Target, a RusA family crossover junction endodeoxyribonuclease from Xanthobacter: MTVVLTLLTPPPSLNGAFRNVPGKGRVKTKAYKDWRQDAAWQIKAQRPPRFGETVAISIQVPRSVKADLDNLNKAVLDALQDAGVVANDRQCERVSICRSGVALTTIHITSYVGED

Starting design, a 65-residue minibinder: SPDTVDVEIDGKFVARIPAKNFKKYEVEIDGEKYYLMIRRVSKNEYNVLLINQETGKPKVYLVKQ

In silico complex, binder last:
């Protein structure tokens, strides 16, 4: 089973996603929380199935997005969890992310039929 | 308003919407209902995401003003 999802906006950069709070260390900003809420809504609106099985996830981001791919990867996975597409990170056997010619962030989710 | 965007898709006017703030709009095109979201990507260019309310299928457009 393969699902393709599209997100309008990229996640905020690392500098926009976290800030230092005295006594609490690094915490997620309002901008990150707002993006995450909007992304989860967009995902749910696309009517994805809930994957009970292990999945492989491939993320394509527009070339204009300058944030570190590791941060973008985590943000997308958080949004997928919030939307109920996957239960947690352990369900994801393979995750890949790259910049490409896509106009909007595009997420491919496939049931993972892995080797032993 | 100078801060509005006319969204035209496949030769059809769909909506005139404010482009300054992210908002979710509902529009109807040829009898089908969609969610419409828009984001400025450059001075005169906007990405538009349409999501069919019945099927959830997304469509992506670049709109130039």
């Amino acid at each position: 089973m393969t699902v393709v999802l599209t997100l309008l906006t990229p996640p905020p950069s690392l500098n926009g996603a976290f800030r230092n709070v005295p006594g609490k260390g690094r915490v997620k900003t309002k901008a990150y929380k707002d993006w995450r809420q909007d992304a989860a809504w967009q995902i749910k609106a696309q009517r994805p199935p809930r994957f009970g099985e292990t999945v492989a996830i491939s993320i394509q981001v527009p070339r204009s997005v300058k944030a570190d791919l590791d941060n973008l990867n985590k943000a997308v996975l958080d949004a997928l969890q919030d939307a109920g597409v996957v239960a947690n990170d352990r369900q994801c056997e393979r995750v890949s992310i790259c910049r490409s010619g896509v106009a909007l962030t595009t997420i491919h989710i496939t049931s993972y039929v892995g080797e032993d | 308003s100078p801060d509005t965007v006319d969204v035209e898709i496949d030769g059809k006017f769909v909506a005139r919407i404010p482009a300054k703030n992210f908002k979710k709009y509902e529009v109807e095109i040829d009898g089908e209902k969609y969610y419409l979201m828009i984001r400025r990507v450059s001075k005169n260019e906007y990405n538009v995401l349409l999501i069919n309310q019945e099927t959830g299928k997304p469509k992506v457009y670049l709109v130039k003003q």

The site spans a target helix (D38, W41, Q42, A45, Q46), a strand (T6, L7) and loops (L8, T9, P10, R47, A103, L104). The binder meets it with three strands and nearby loops. All structures and effects of sequence changes here are inferred from computation, not measured. Residues are the binder's unless labelled as the target's.

## Candidate 1

Strand residue Y35 rests on target W41 and A45, while G56 grazes target A45, Q46 and R47. Flagging Y35→L/G56→L as predicted to bind far more loosely than the current lead, the starting design. No reliable pose emerges. Losing the aromatic ring or crowding the glycine's position could each be responsible.

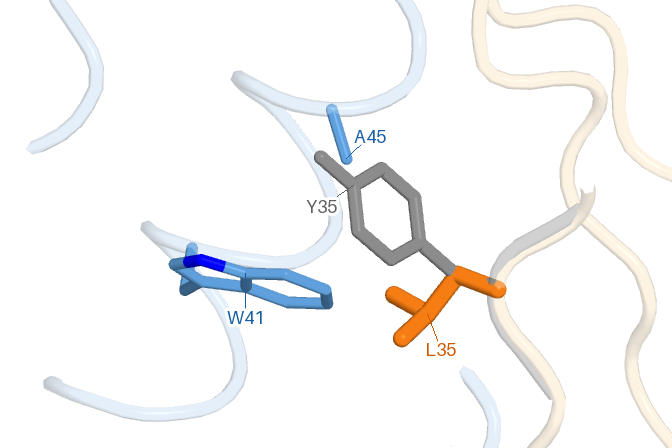
Y35→L laid onto the earlier pose near target W41 and A45, with the old side chain gray, the new one orange and target residues blue. Throughout, dashed lines are the polar contacts of just the one model drawn; the text follows the consensus of the predictions, so the two can differ.

## Candidate 2

Strand residue I51 packs against target A45 and Q46. The I51→Q variant is expected to bind much less tightly than the current lead. The complex cannot be placed with confidence, perhaps because a polar amide suits this spot poorly compared with a branched hydrocarbon.

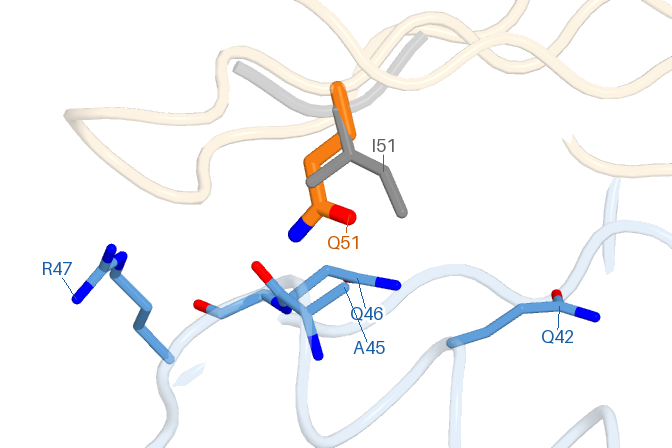
I51→Q laid onto the earlier pose, with target Q42, A45, Q46 and R47.

## Candidate 3

M37 lies against target W41 and Q42; S42, on the same binder strand, has no consistent target contact. Benchmarked against the current lead, M37→L/S42→K ranks higher for predicted binding, and both mutations carry forward. L37 keeps the same partners, K42 makes no lasting contact, and Q53 loses its backbone hydrogen bond to target R47. The less flexible leucine may fit better, but neither mutation is tested alone.

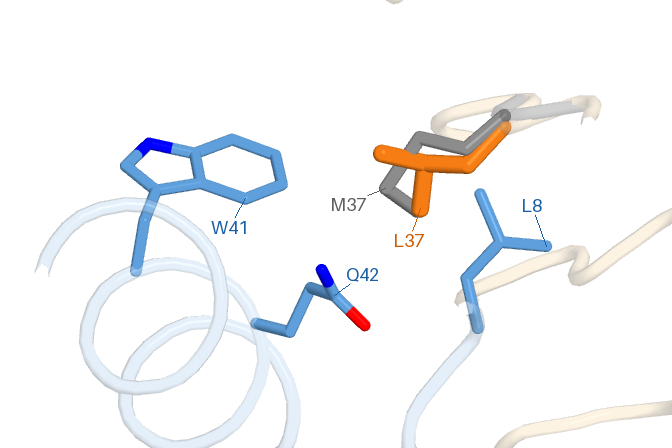
M37→L with target L8, W41 and Q42.

## Candidate 4

Strand residue I38 only brushes target L8. Flagging I38→G as probably indistinguishable from the current lead in predicted binding, so I38 stays. Glycine also brushes target L8, and N47 gains a hydrogen bond to the backbone of target A103. The side chain at 38 seems to add little to the interface.

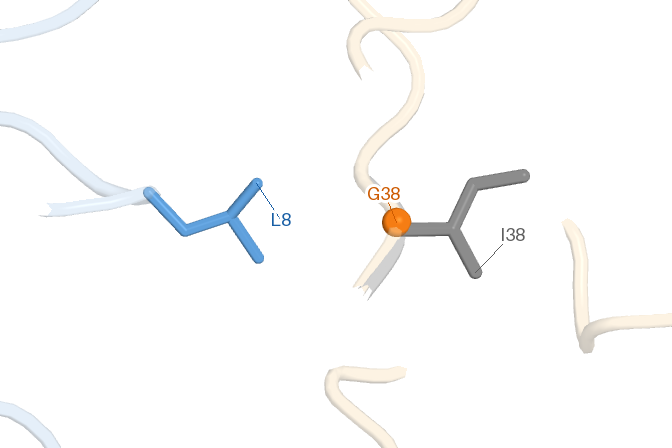
I38→G beside target L8.

## Candidate 5

Strand residue L49 nestles among target T6, L8 and L104. The L49→R variant is expected to bind far less tightly than the current lead. It yields no dependable pose, plausibly because a long, charged side chain cannot settle into this largely nonpolar patch.

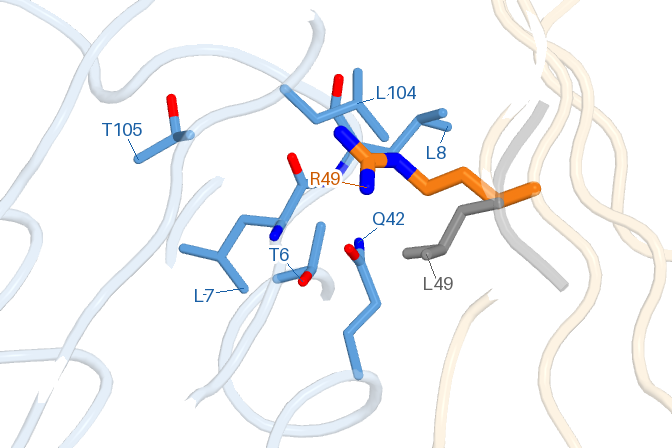
L49→R laid onto the earlier pose, with target T6, L8 and L104 among those drawn.

## Candidate 6

Loop residue K24 leans on target W41; its starting salt bridge to target D38 is absent in the current lead. Against that lead, K24→R ranks higher for predicted binding and is carried forward. R24 bridges to target D38 while still contacting target W41, and Q53 regains its backbone hydrogen bond to target R47. Arginine's broad, flat charged group probably suits reaching a carboxylate while lying beside an aromatic ring.

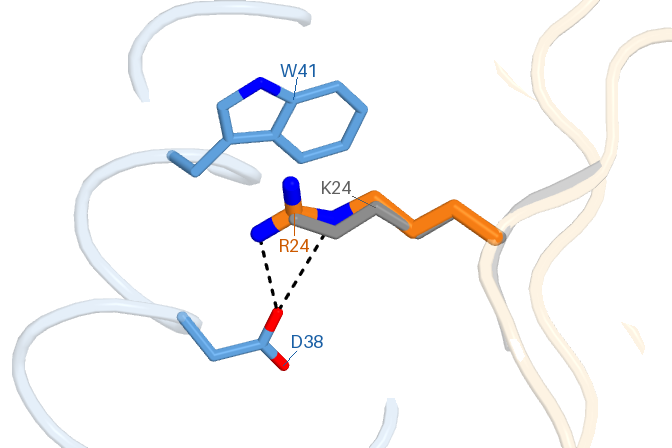
K24→R with target D38 and W41.

## Candidate 7

Loop residue T55 makes only glancing contact with target Q46 and R47. Flagging T55→S as predicted to be on a par with the current lead, which is retained. Serine touches the same residues just as lightly, suggesting that threonine's methyl group does little here.

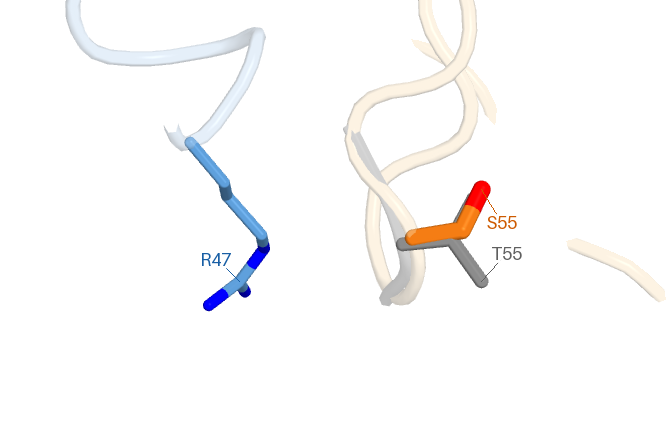
T55→S beside target R47.

## Candidate 8

R24 pairs with target D38 and rests on target W41, while loop residue E54 makes a backbone hydrogen bond to target R47. The R24→N/E54→V variant is expected to bind less tightly than the current lead. V54 preserves the backbone bond, and N24 still meets target W41 but forms no salt bridge. The missing charge pair is the likelier cause, though V54 may contribute.

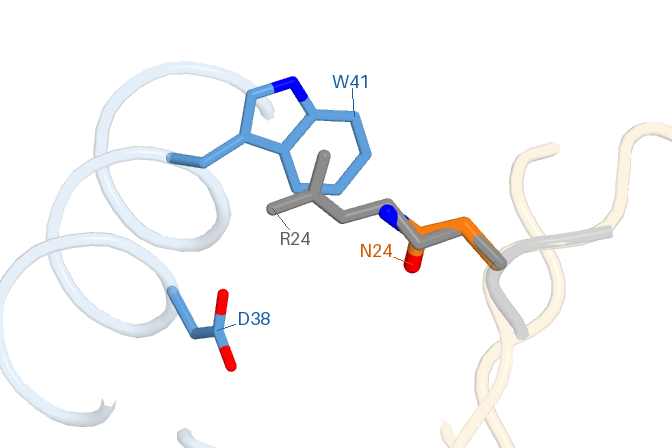
R24→N with target D38 and W41.

## Candidate 9

Y35 covers target W41 and A45. Benchmarked against the current lead, Y35→R ranks far lower for predicted binding. Arginine keeps the contact with target W41 but loses target A45. Tyrosine's rigid ring probably spans this nonpolar stretch of helix better than a flexible, charged chain can.

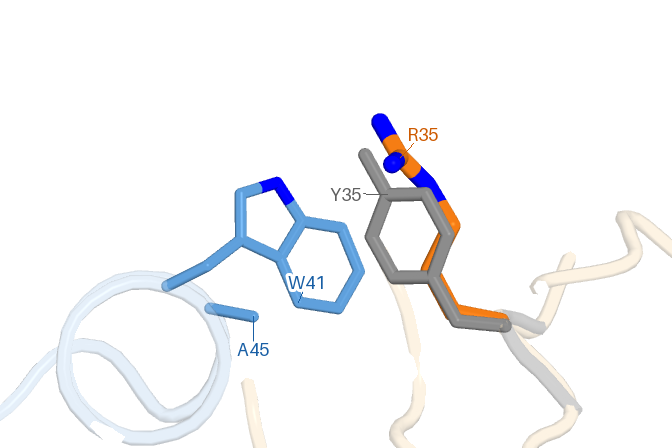
Y35→R with target W41 and A45.

## Candidate 10

On neighbouring strands, N47 contacts target L104 and P58 contacts target T6 and Q46. Flagging N47→K/P58→A as predicted to be much looser than the current lead. K47 keeps target L104 and adds packing and a hydrogen bond to target A103, the latter through its backbone. A58 keeps target Q46 but loses target T6. That loss may outweigh the new contacts, but the two effects cannot be separated.

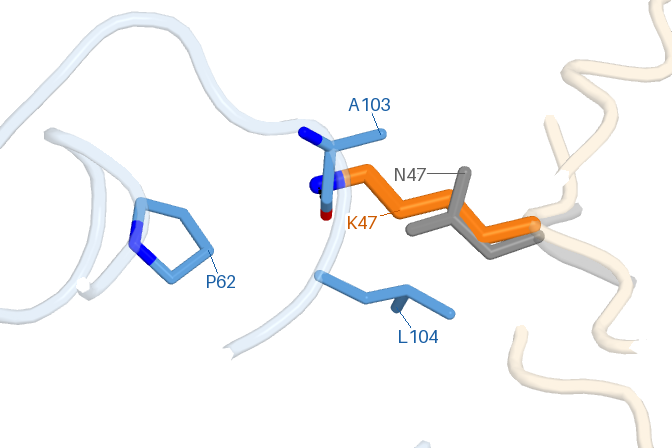
N47→K with target P62, A103 and L104.

## Candidate 11

R24 engages target D38 and W41, and I51 sits on target A45 and Q46. The R24→E/I51→F variant is expected to bind far less tightly than the current lead. No convincing pose is found. Glutamate could repel target D38, and phenylalanine could be too bulky against the helix; either might be enough.

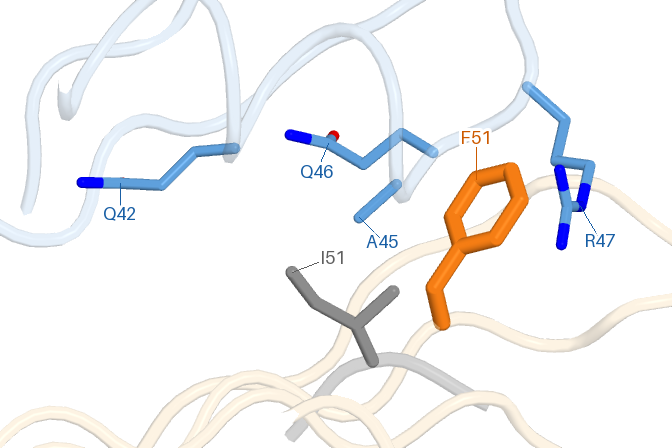
I51→F with target Q42, A45, Q46 and R47.

## Candidate 12

Loop residue Q53 makes a backbone hydrogen bond to target R47, and P58 touches target T6 and Q46. Q53→W/P58→K ranks level with the current lead for predicted binding and is not adopted. W53 keeps the backbone bond. K58 retains both of proline's partners, adds target L5 and hydrogen-bonds to the backbone of target V4. Lysine's hydrocarbon stem may stand in for the ring, though the two mutations could also offset each other.

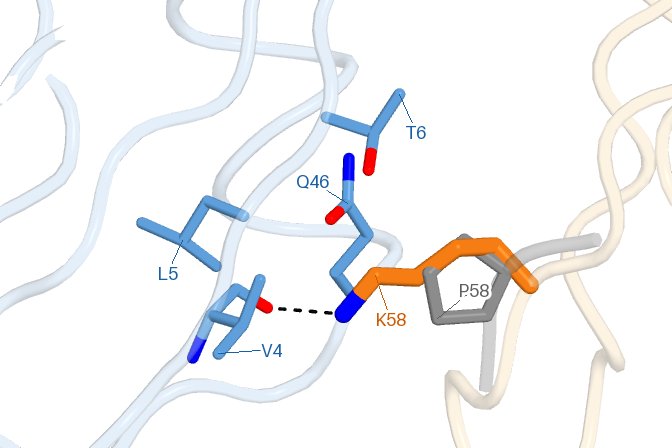
P58→K with target V4, L5, T6 and Q46.

## Candidate 13

P58 sits between target T6 and Q46. Flagging P58→E as predicted to be far looser than the current lead. The pose becomes uncertain. Since lysine is tolerated alongside W53, proline itself seems dispensable; the trouble may be a carboxylate placed near the target strand's backbone carbonyls.

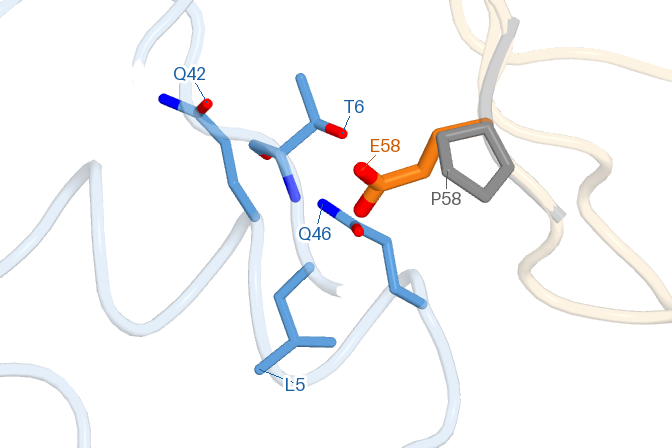
P58→E laid onto the earlier pose, with target L5, T6, Q42 and Q46.

## Candidate 14

R24 and Y35 both contact target W41, with R24 also bridging to target D38 and Y35 reaching target A45. The R24→P/Y35→V variant is expected to bind less tightly than the current lead. Both new residues still touch target W41, but the salt bridge and the contact with target A45 are gone. Either loss could matter, and the contacts do not explain why the drop is milder than for Y35→R alone.

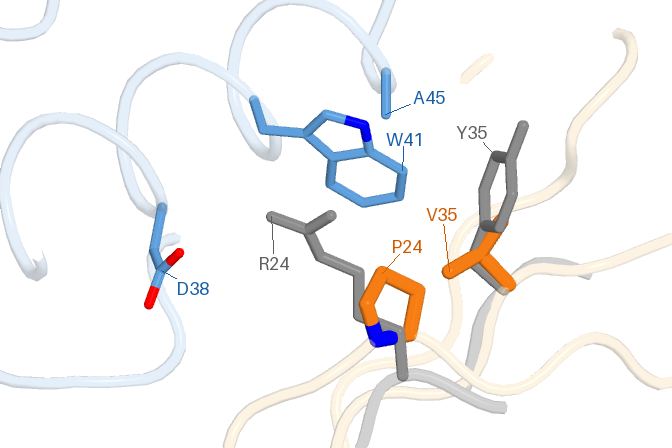
R24→P/Y35→V with target D38, W41 and A45.

## Candidate 15

L49 fills the space beside target T6, L8 and L104. Benchmarked against the current lead, L49→F ranks much lower for predicted binding. No trustworthy pose results. Being hydrophobic is apparently not enough here, and the larger, flat ring may not fit.

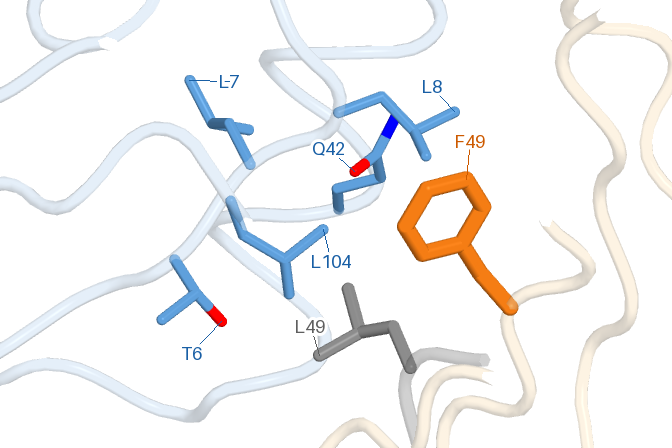
L49→F among target T6, L7, L8, Q42 and L104.

## Candidate 16

In the current lead, strand residue R39 lies along target L8 and T9. Flagging R39→F as predicted to bind far more weakly than that lead. Phenylalanine keeps both partners, and F22 gains contact with target T9, so the contacts do not account for the drop. Arginine's charge or flexibility may matter at this loop.

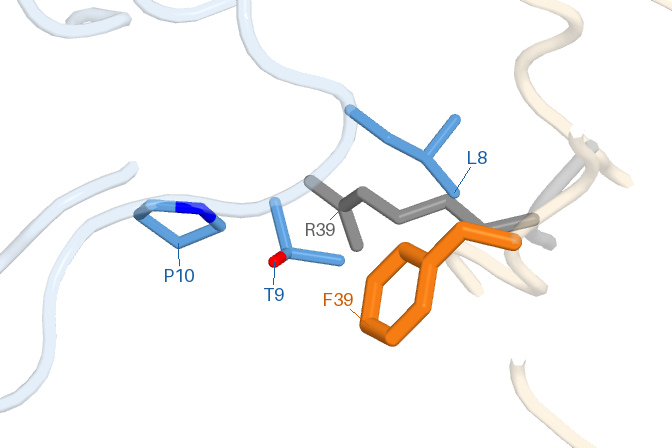
R39→F with target L8, T9 and P10.

## Candidate 17

L37 packs against target W41 and Q42. The L37→F variant is expected to bind less tightly than the current lead. F37 touches only target Q42, which L49 and I51 now also contact, and R24 loses its salt bridge to target D38. The ring seems to shift how the binder sits on the helix.

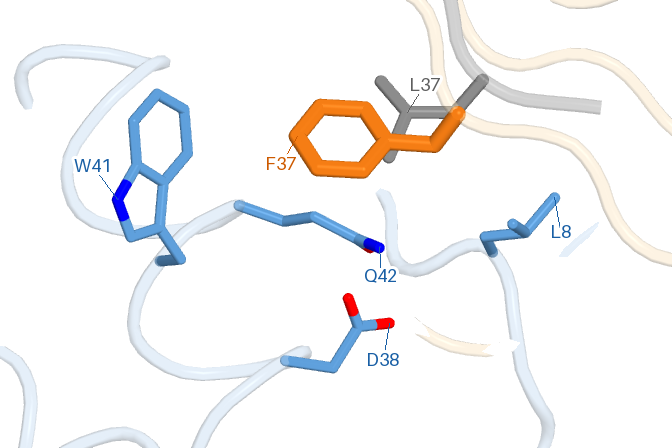
L37→F with target L8, D38, W41 and Q42.

## Candidate 18

L49 contacts target T6, L8 and L104. Against the current lead, L49→V ranks far lower for predicted binding. Valine loses target T6 and scarcely reaches target L8 and L104. Together with the arginine and phenylalanine variants, this suggests a nonpolar pocket closely matched to leucine's size and shape.

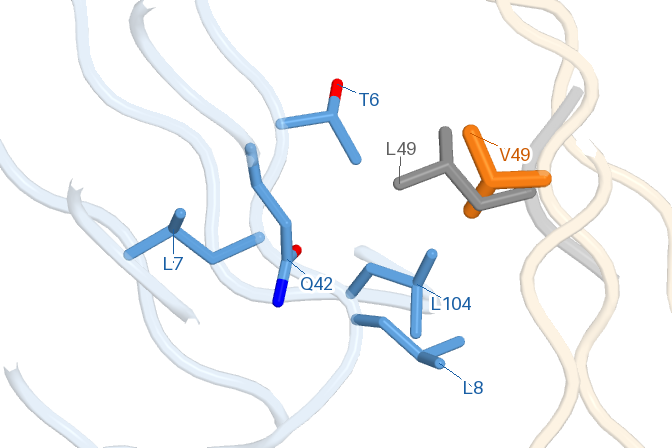
L49→V among target T6, L7, L8, Q42 and L104.

## Candidate 19

R39 runs past target L8 and T9. Flagging R39→L as predicted to be looser than the current lead. Leucine keeps both contacts, as phenylalanine does, with a smaller penalty. Both results hint that this position prefers a long, polar side chain, though no specific bond explains it.

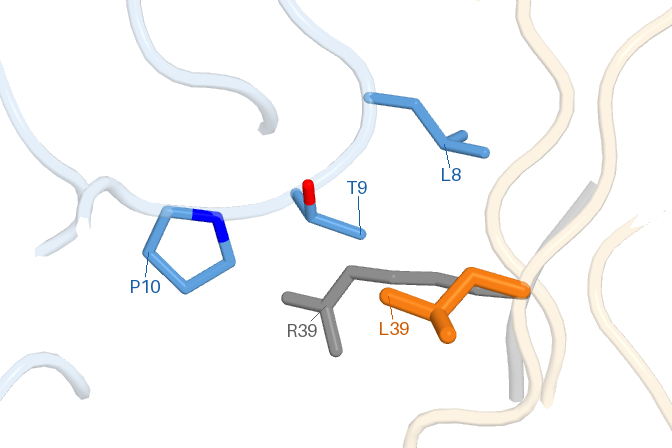
R39→L with target L8, T9 and P10.

## Final design

The best design overall is candidate 6, carrying K24→R/M37→L/S42→K. It has a confidently modelled interface and ranks far above the start for predicted binding.

Final sequence: SPDTVDVEIDGKFVARIPAKNFKRYEVEIDGEKYYLLIRRVKKNEYNVLLINQETGKPKVYLVKQ

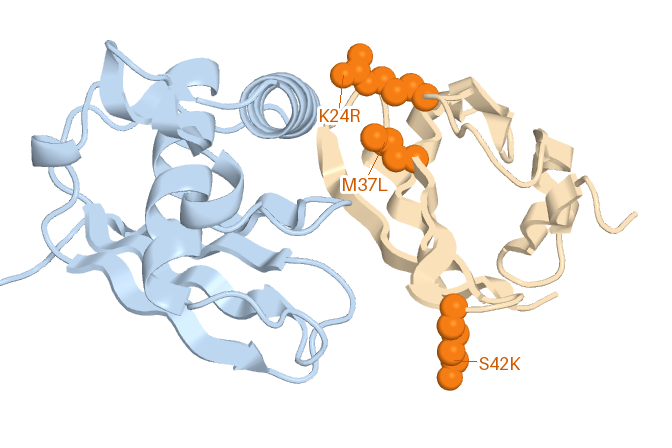
The final complex, with the target pale blue, the binder pale orange and the side chains that differ from the start as orange spheres.

The predictions favor a closely fitted hydrophobic centre: leucine at 49 against target T6, L8 and L104, isoleucine at 51 against target A45 and Q46, leucine at 37 against target W41 and Q42, and tyrosine at 35 across target W41 and A45. Around it, they favor arginine at 24 to pair with target D38, arginine at 39 along target L8 and T9, and a residue at 58 that reaches both target T6 and Q46, either proline or possibly lysine. N47 and V60 flank target L104. Positions 53 and 54 hold target R47 through backbone bonds that survive side-chain changes, while 38 and 55 tolerate smaller residues.

The predictions argue against arginine at 35, phenylalanine at 37, glutamine at 51, glutamate at 58, hydrophobic replacements at 39, and larger, smaller or charged residues at 49. Giving up the positive charge at 24 also looks unfavorable, though it is tested only in combination with other mutations.